# Substitutions in a nanobody against a DUF3368 protein

The target is a DUF3368 domain-containing protein from Cyanophyceae.

Target sequence: MIVVSDTSPINNLAAINQLHLLQQLYEIVFIPEAVYRELTEPDFPVAGSIEVQTLDWIQTRTVTNRTVIEALES

Starting nanobody, numbered sequentially along the chain: QLQLVESGGGLVQAGGSLRLSCTASGRAVIMGWFRQGPGKEREFVARINLRYGNAYYADSVKGRFTISRDNAKNTLYLQMNSLKSEDTAVYYCAALAPGTYYQGEESWSWGKGTRVTVSS

The predicted pose of the binder on its target:
Amino acid sequence: MIVVSDTSPINNLAAINQLHLLQQLYEIVFIPEAVYRELTEPDFPVAGSIEVQTLDWIQTRTVTNRTVIEALES
Amino acid sequence: QLQLVESGGGLVQAGGSLRLSCTASGRAVIMGWFRQGPGKEREFVARINLRYGNAYYADSVKGRFTISRDNAKNTLYLQMNSLKSEDTAVYYCAALAPGTYYQGEESWSWGKGTRVTVSS
Repeated sequence: MIVVSDTSPINNLAAINQLHLLQQLYEIVFIPEAVYRELTEPDFPVAGSIEVQTLDWIQTRTVTNRTVIEALES
Repeated sequence: QLQLVESGGGLVQAGGSLRLSCTASGRAVIMGWFRQGPGKEREFVARINLRYGNAYYADSVKGRFTISRDNAKNTLYLQMNSLKSEDTAVYYCAALAPGTYYQGEESWSWGKGTRVTVSS
């Protein structure tokens, strides 16, 4: 599992229909609330904005030092 | 396959109000409303994230329309106020299921639509 700390990996992979590769590599992907908001706040969906809402293997977390340590230990 | 049943459409005078309802037969993560006016392409009206409650609206309806959900009834609503003649359309309920990889309009499950006519 991994923490993705900005929108670019999600946006770029979703734009080429390859977002599933993150699941294959990491099983579970965590994103900070700030990344979730940036992807989902636009009135029209950008690439990846729908998937962070629909895919249960992309999980939104309040990022703390403990959250980062737990993701790295996995 | 999500099944969606709309109701509440009808004839209303400009300036009036209507509330549309949509009942879903299954689990959705995002629900929304689209509309298709005479001779026009189907356009987005509003959507709501069912987990977090965030709502999004087309510019043409902001301040006049409100999307909401009653979880106990598994029903989506669209409260339409200050209706204008340009709001005349068939209104479609739409939903995205868990696990959806978004491919545009083909990713939505669609209701059959309910007709709204706004007279002057």

All structures here are predicted, and every outcome is computed from them rather than measured.

## Gln103→Ile

Q: Gln103, in the binder's CDR3 loop, only grazes target Asn17. What does isoleucine do here?

A: The mutant ranks far below its parent, the starting design, and is dropped. It cannot be placed reliably on the target. So slight an original contact does not explain the loss.

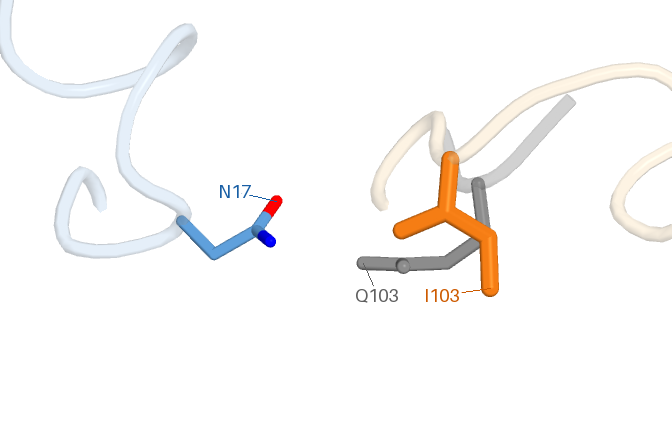
Gln103→Ile near target Asn17, with the old side chain gray, the new one orange and the target blue. Here and below, any dashes link polar atoms that lie close in one sampled model; a bond that most other predictions lack is treated as absent in the text.

## Asn49→Trp + Tyr56→Thr

Q: In the binder's CDR2 region, Asn49 hydrogen-bonds to target Tyr36 and Gln53, while Tyr56 lies against target Thr40 and Glu41 and bonds to the Thr40 backbone. How do tryptophan and threonine fare?

A: The modelled interaction gets much weaker, so the parent stays. No dependable pose emerges. Tryptophan may crowd a polar site and threonine may fall short of Thr40, but their effects cannot be separated.

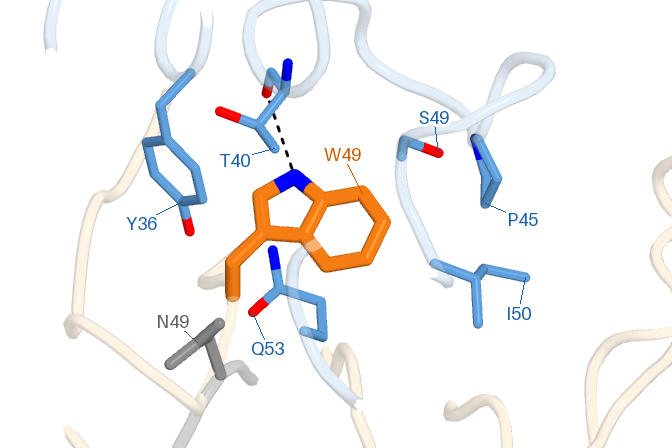
Asn49→Trp among target residues including Tyr36, Ile50 and Gln53.

## Arg47→Leu

Q: Binder Arg47 meets a target loop, hydrogen-bonding to the Asp43 backbone and resting on Pro45. What follows from leucine?

A: The mutant is expected to be a much weaker binder and is set aside. Leucine keeps the Pro45 contact but cannot make the hydrogen bond, probably the main cost. Binder Tyr56 also loses target Glu41, although binder Phe44 now touches the target's own Phe44.

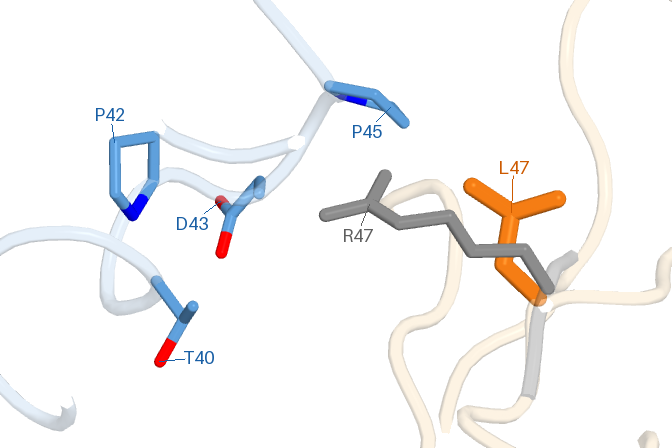
Arg47→Leu beside target Thr40, Pro42, Asp43 and Pro45.

## Tyr102→Phe

Q: Binder Tyr102, in CDR3, sits against target Ile50 and has a backbone hydrogen bond with target Glu51. What happens without its hydroxyl?

A: The mutant ranks lower and is not kept. Phenylalanine preserves both interactions, so the contacts leave the preference for tyrosine unexplained.

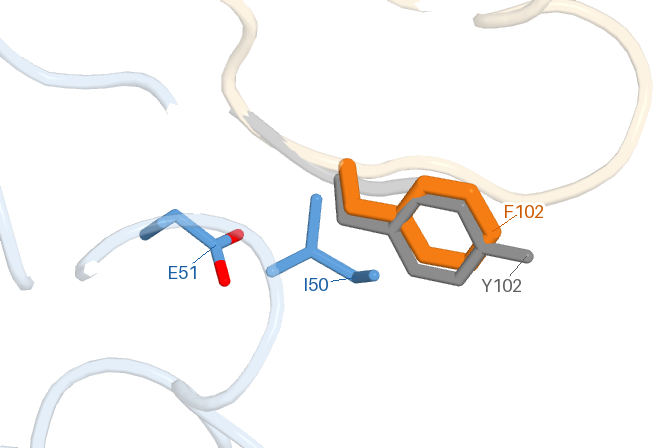
Tyr102→Phe with target Ile50 and Glu51.

## Gly99→Ser + Tyr101→Phe

Q: Binder Gly99 bonds backbone to backbone with target Thr54. Nearby in CDR3, Tyr101 touches target His20 and Leu55 and hydrogen-bonds to Trp57. How does a serine and phenylalanine pair compare?

A: It ranks far lower, leaving the parent in place. Its position on the target is uncertain. Serine may disturb a backbone shape that glycine allows, and phenylalanine lacks a hydrogen-bonding hydroxyl; either could be responsible.

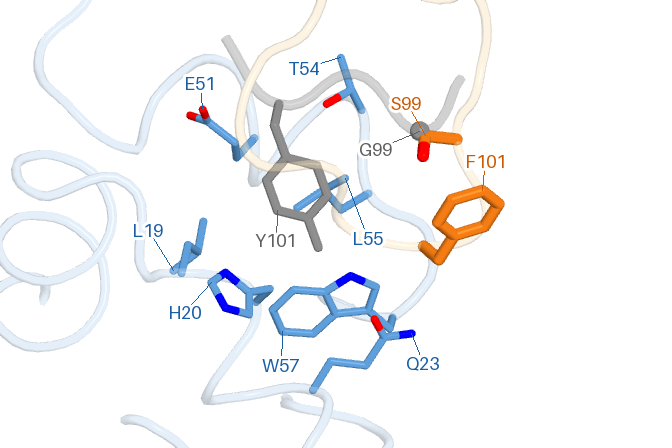
Gly99→Ser + Tyr101→Phe laid onto the parent's pose, near target His20, Thr54, Leu55 and Trp57.

## Thr100→Lys + Tyr101→Lys

Q: Binder Thr100 rests on target Thr54 and shares a backbone hydrogen bond with it, while Tyr101 meets target His20, Leu55 and Trp57. What do two lysines bring?

A: A much weaker binder is expected, and the pair is discarded. There is no trustworthy pose to inspect. Flexible, charged chains may be poor replacements for a compact branch and an aromatic ring.

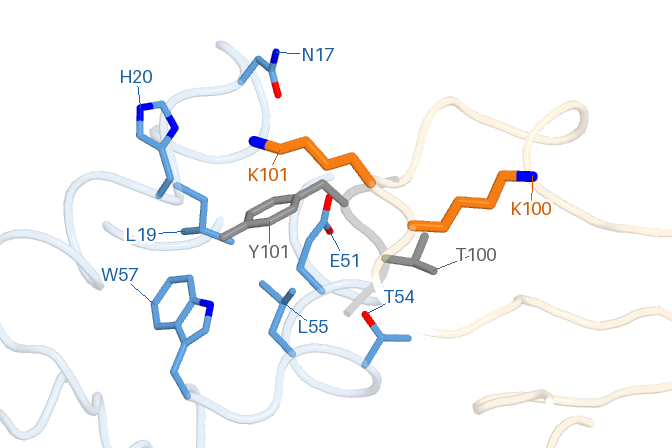
Thr100→Lys + Tyr101→Lys near target His20, Thr54, Leu55 and Trp57.

## Thr100→Ser

Q: Serine keeps the hydroxyl of binder Thr100, which contacts target Thr54, and omits its methyl group. What is the effect?

A: The modelled interaction weakens sharply, so threonine stays. The mutant finds no convincing placement. The methyl may supply packing against Thr54, or the branching may help shape CDR3.

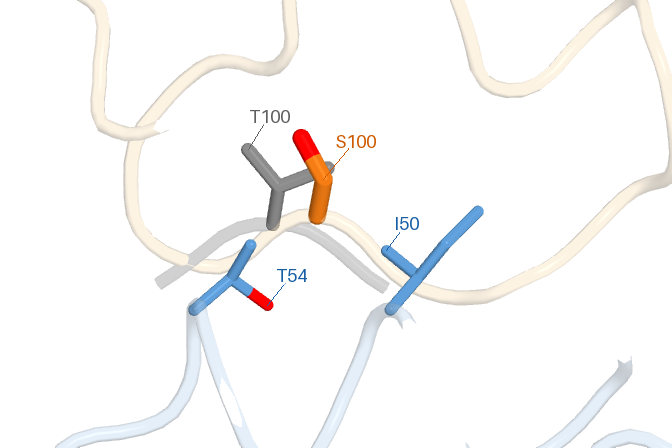
Thr100→Ser beside target Ile50 and Thr54.

## Tyr52→Asn + Tyr56→Phe

Q: Binder Tyr52, in CDR2, leans on target Tyr36. Binder Tyr56 touches target Thr40 and Glu41 and bonds to the Thr40 backbone. How do asparagine and phenylalanine fare?

A: The mutant ranks higher and becomes the parent. Asn52 only brushes Tyr36, and Phe56 keeps the packing without the hydrogen bond. These contacts offer no clear reason for the gain, and this mutant alone cannot assign it to either substitution.

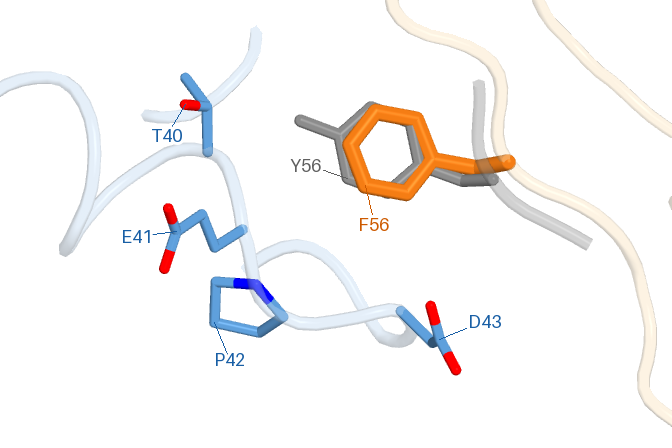
Tyr56→Phe with target Thr40, Glu41, Pro42 and Asp43.

## Phe56→Arg + Gly99→Ala

Q: Binder Phe56 lies against target Thr40 and Glu41, and binder Gly99 pairs with the backbone of target Thr54. What happens with arginine and alanine?

A: This mutant ranks far below the new parent and is dropped. Its pose is unreliable. Arginine might seem suited to the acidic target loop, but losing the ring, adding a methyl at position 99, or both may outweigh any attraction.

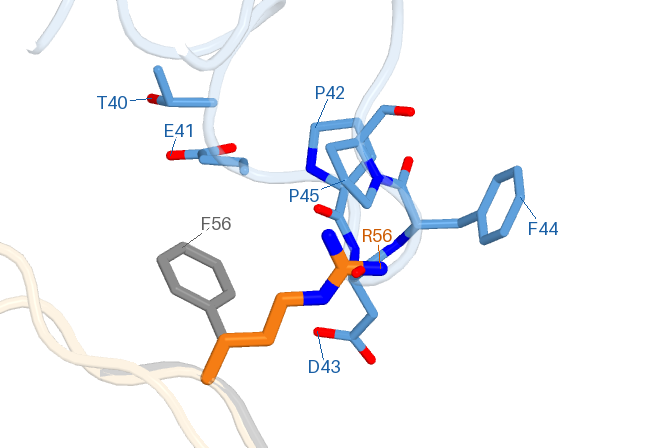
Phe56→Arg laid onto the parent's pose, beside target Thr40 through Pro45.

## Ile30→Ala

Q: Binder Ile30, in CDR1, nestles against Ile50 and Gln53 on a target helix. How does alanine compare?

A: It is expected to give a far weaker binder, and isoleucine is retained. No clear binding arrangement appears. A lone methyl probably cannot cover the helix surface that isoleucine reaches.

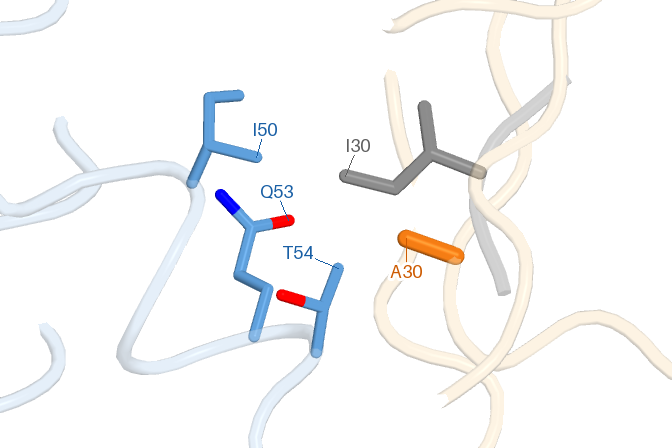
Ile30→Ala facing target Ile50, Gln53 and Thr54.

## Val29→Thr + Phe56→Tyr

Q: Binder Val29, in CDR1, touches target Thr54, and binder Phe56 touches target Thr40 and Glu41. What if both positions carry a hydroxyl?

A: The ranking is essentially unchanged, and the parent stays. Thr29 still meets Thr54, while Tyr56 keeps the ring's contacts, regains the Thr40 backbone bond and reaches target Asp43. The substitutions could each be neutral, or they could offset one another.

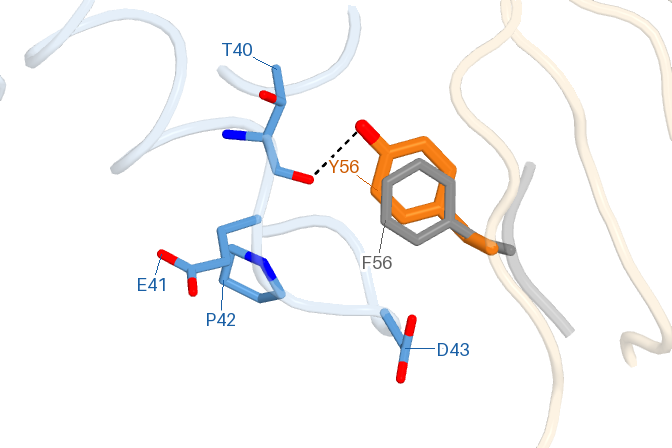
Phe56→Tyr with target Thr40, Glu41, Pro42 and Asp43.

## Gly99→Ser + Tyr102→Gln

Q: Binder Gly99 and Tyr102 make backbone hydrogen bonds with target Thr54 and Glu51 respectively, and Tyr102 also covers target Ile50. What do serine and glutamine do?

A: They make the modelled interaction much weaker, and neither is kept. The complex cannot be modelled with confidence. Serine may strain the loop, and glutamine may cover nonpolar Ile50 less well than a ring.

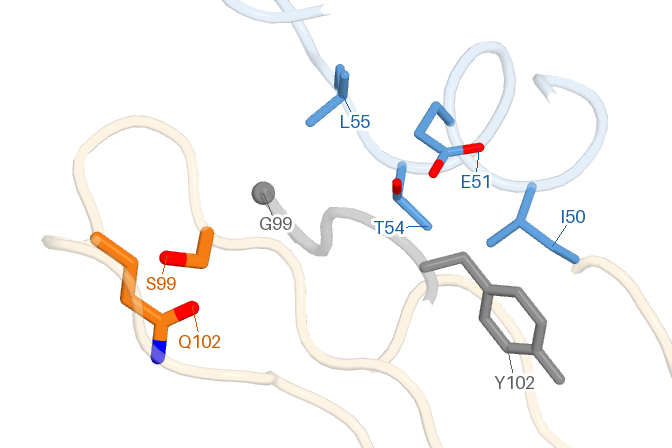
Gly99→Ser + Tyr102→Gln laid onto the parent's pose, with target Ile50, Glu51, Thr54 and Leu55.

## Val29→Leu

Q: Binder Val29 sits against target Thr54. Where does leucine, one carbon larger, rank?

A: Far lower, so valine remains. Leucine still touches Thr54, and the contacts do not account for the drop. Since threonine is tolerated alongside Phe56→Tyr, the site may prefer a small side chain branched close to the backbone.

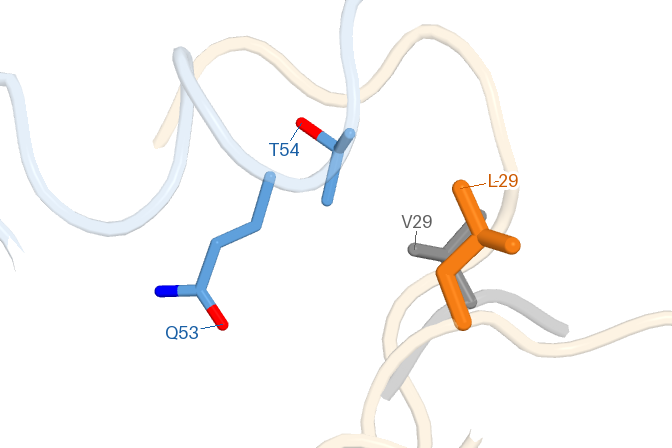
Val29→Leu next to target Gln53 and Thr54.

## Tyr101→Val

Q: In this parent, binder Tyr101 contacts target Leu19, His20, Leu55 and Trp57, and hydrogen-bonds to Trp57. What follows from valine?

A: The mutant is expected to be a much weaker binder and is discarded. It has no well-defined pose. Although hydrophobic, valine is probably too short to span this patch, and its side chain cannot hydrogen-bond.

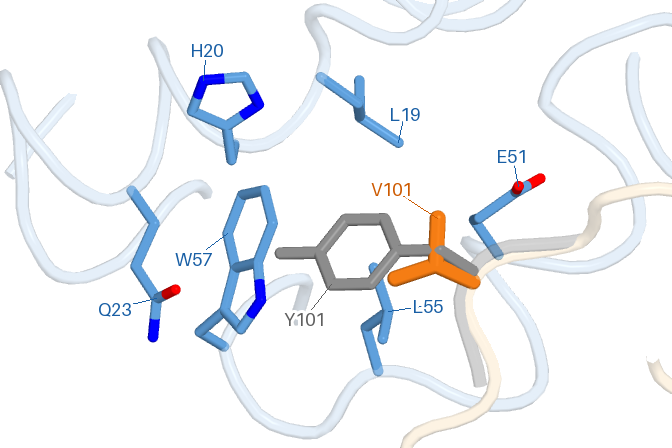
Tyr101→Val among target residues including Leu19, His20, Leu55 and Trp57.

## Thr100→Gln

Q: Binder Thr100 engages target Thr54 through packing and a backbone hydrogen bond. How does the longer, still polar glutamine fare?

A: The modelled interaction gets far weaker, and the parent stands. Gln100 keeps both contacts, but others shift. Binder Ile30 leaves target Ile50, binder Asn49 loses its bond to target Gln53, and binder Lys62 loses its salt bridge with target Asp43. New contacts from binder Phe44, Arg47 and Tyr101 to target Asp43, Thr40 and Glu51, respectively, apparently do not compensate. With serine also ranking far lower, threonine's branched shape seems to matter.

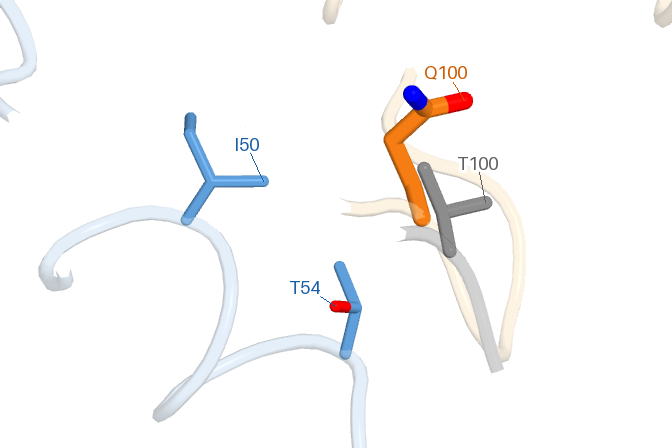
Thr100→Gln beside target Ile50 and Thr54.

## Phe56→Tyr

Q: Binder Phe56 rests on target Thr40 and Glu41. What does tyrosine do as the only substitution?

A: The mutant ranks higher and takes over as the parent. Tyr56 lies against target Thr40 and Asp43 and hydrogen-bonds to the Thr40 backbone, the likely source of the gain. This suggests that Val29→Thr offsets that benefit in the earlier pair, and that Tyr52→Asn drives the gain when paired with Tyr56→Phe.

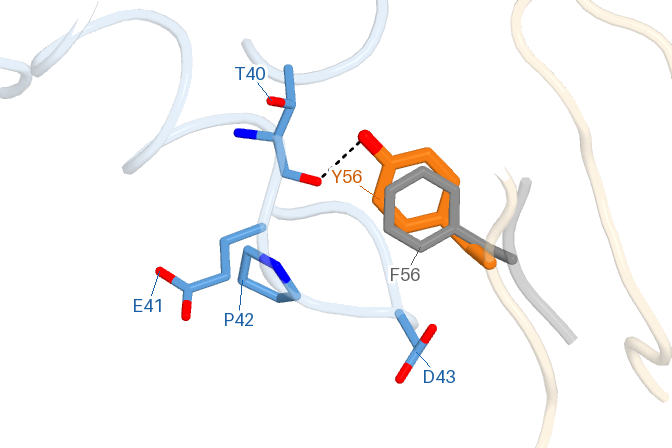
Phe56→Tyr beside target Thr40, Glu41, Pro42 and Asp43.

## Pro98→Gly + Tyr101→Phe

Q: Binder Pro98, in CDR3, only skims target Thr54, while Tyr101 contacts target Leu19, His20 and Leu55 and both touches and bonds to Trp57. How do glycine and phenylalanine compare?

A: A far weaker binder is expected, so neither is carried forward. Its placement is doubtful. Glycine may loosen a loop that proline stiffens, and phenylalanine lacks the hydroxyl, but their shares are unknown.

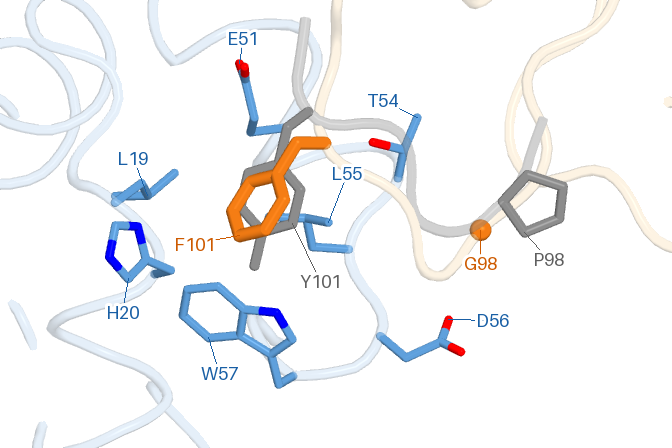
Pro98→Gly + Tyr101→Phe near target Leu19, His20, Thr54, Leu55 and Trp57.

## Tyr56→Phe + Tyr101→Phe

Q: Besides their ring contacts, binder Tyr56 hydrogen-bonds to the target's Thr40 backbone and binder Tyr101 to its Trp57. What happens without both hydroxyls?

A: The mutant ranks much lower and is not kept. Both bonds disappear. Phe101 preserves its packing, Phe56 shifts from target Thr40 and Asp43 to Glu41, and binder Arg47 loses its bond to the Asp43 backbone. Phenylalanine at 56 already ranks lower on its own, and the larger drop here suggests that the Tyr101 hydroxyl also contributes.

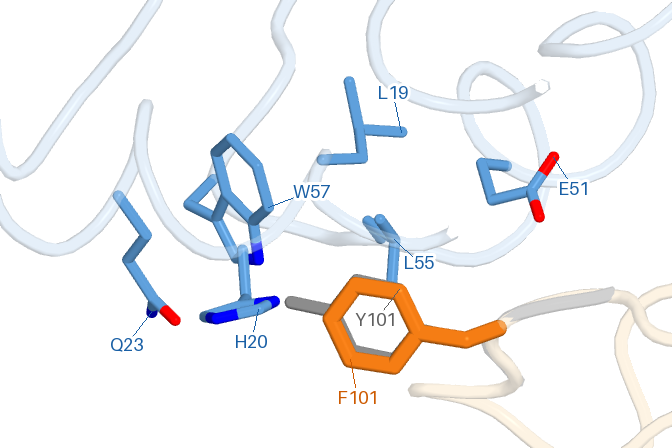
Tyr101→Phe with target residues including Leu19, His20, Leu55 and Trp57.

## The resulting design: Tyr52→Asn

Best design overall: QLQLVESGGGLVQAGGSLRLSCTASGRAVIMGWFRQGPGKEREFVARINLRNGNAYYADSVKGRFTISRDNAKNTLYLQMNSLKSEDTAVYYCAALAPGTYYQGEESWSWGKGTRVTVSS

It ranks higher than the start, has a confidently predicted interface, and differs only by Tyr52→Asn. Here binder Asn52 hydrogen-bonds to target Tyr36, so a small polar partner may suit that residue better than a second ring. The model also shows a salt bridge from binder Arg51 to target Asp56 and a backbone hydrogen bond between binder Tyr57 and target Asp43.

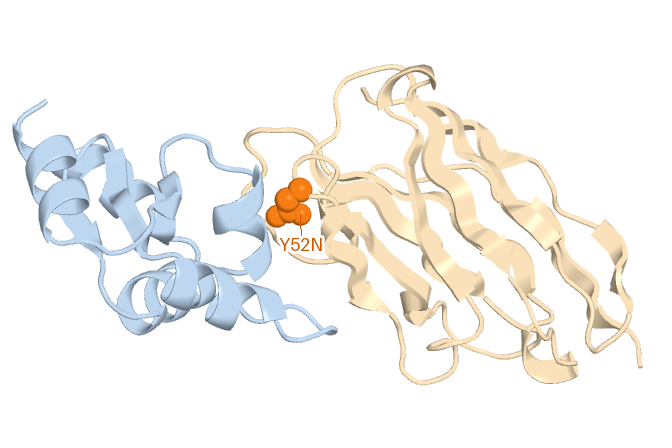
The final complex, with the target pale blue, the binder pale orange and the Tyr52→Asn side chain as orange spheres.

## What this target wants from a binder

Along the target's Ile50 to Thr54 stretch, the predictions favor closely fitting binder residues: compact, branched Val29 and Thr100, hydrophobic Ile30 and aromatic Tyr102. Leu96 adds packing and Gly99 a backbone bond, though neither is tested alone. Binder position 101 favors tyrosine, with a ring for the target's Leu19, His20 and Leu55 and a hydroxyl for its Trp57.

Around target Tyr36 and the Thr40 to Asp43 stretch, the predictions favor polar partners on the binder: asparagine at 52 and probably 49, Arg47 and Tyr56 bonding to the target backbone, and Lys62 opposite Asp43.

They disfavor shrinking binder Ile30, lengthening Val29, replacing Thr100, removing the hydroxyl at 56, 102 or probably 101, and putting aliphatic residues at 47 or 103. Every CDR3 mutant tried ranks lower, so even conservative substitutions in that loop call for caution.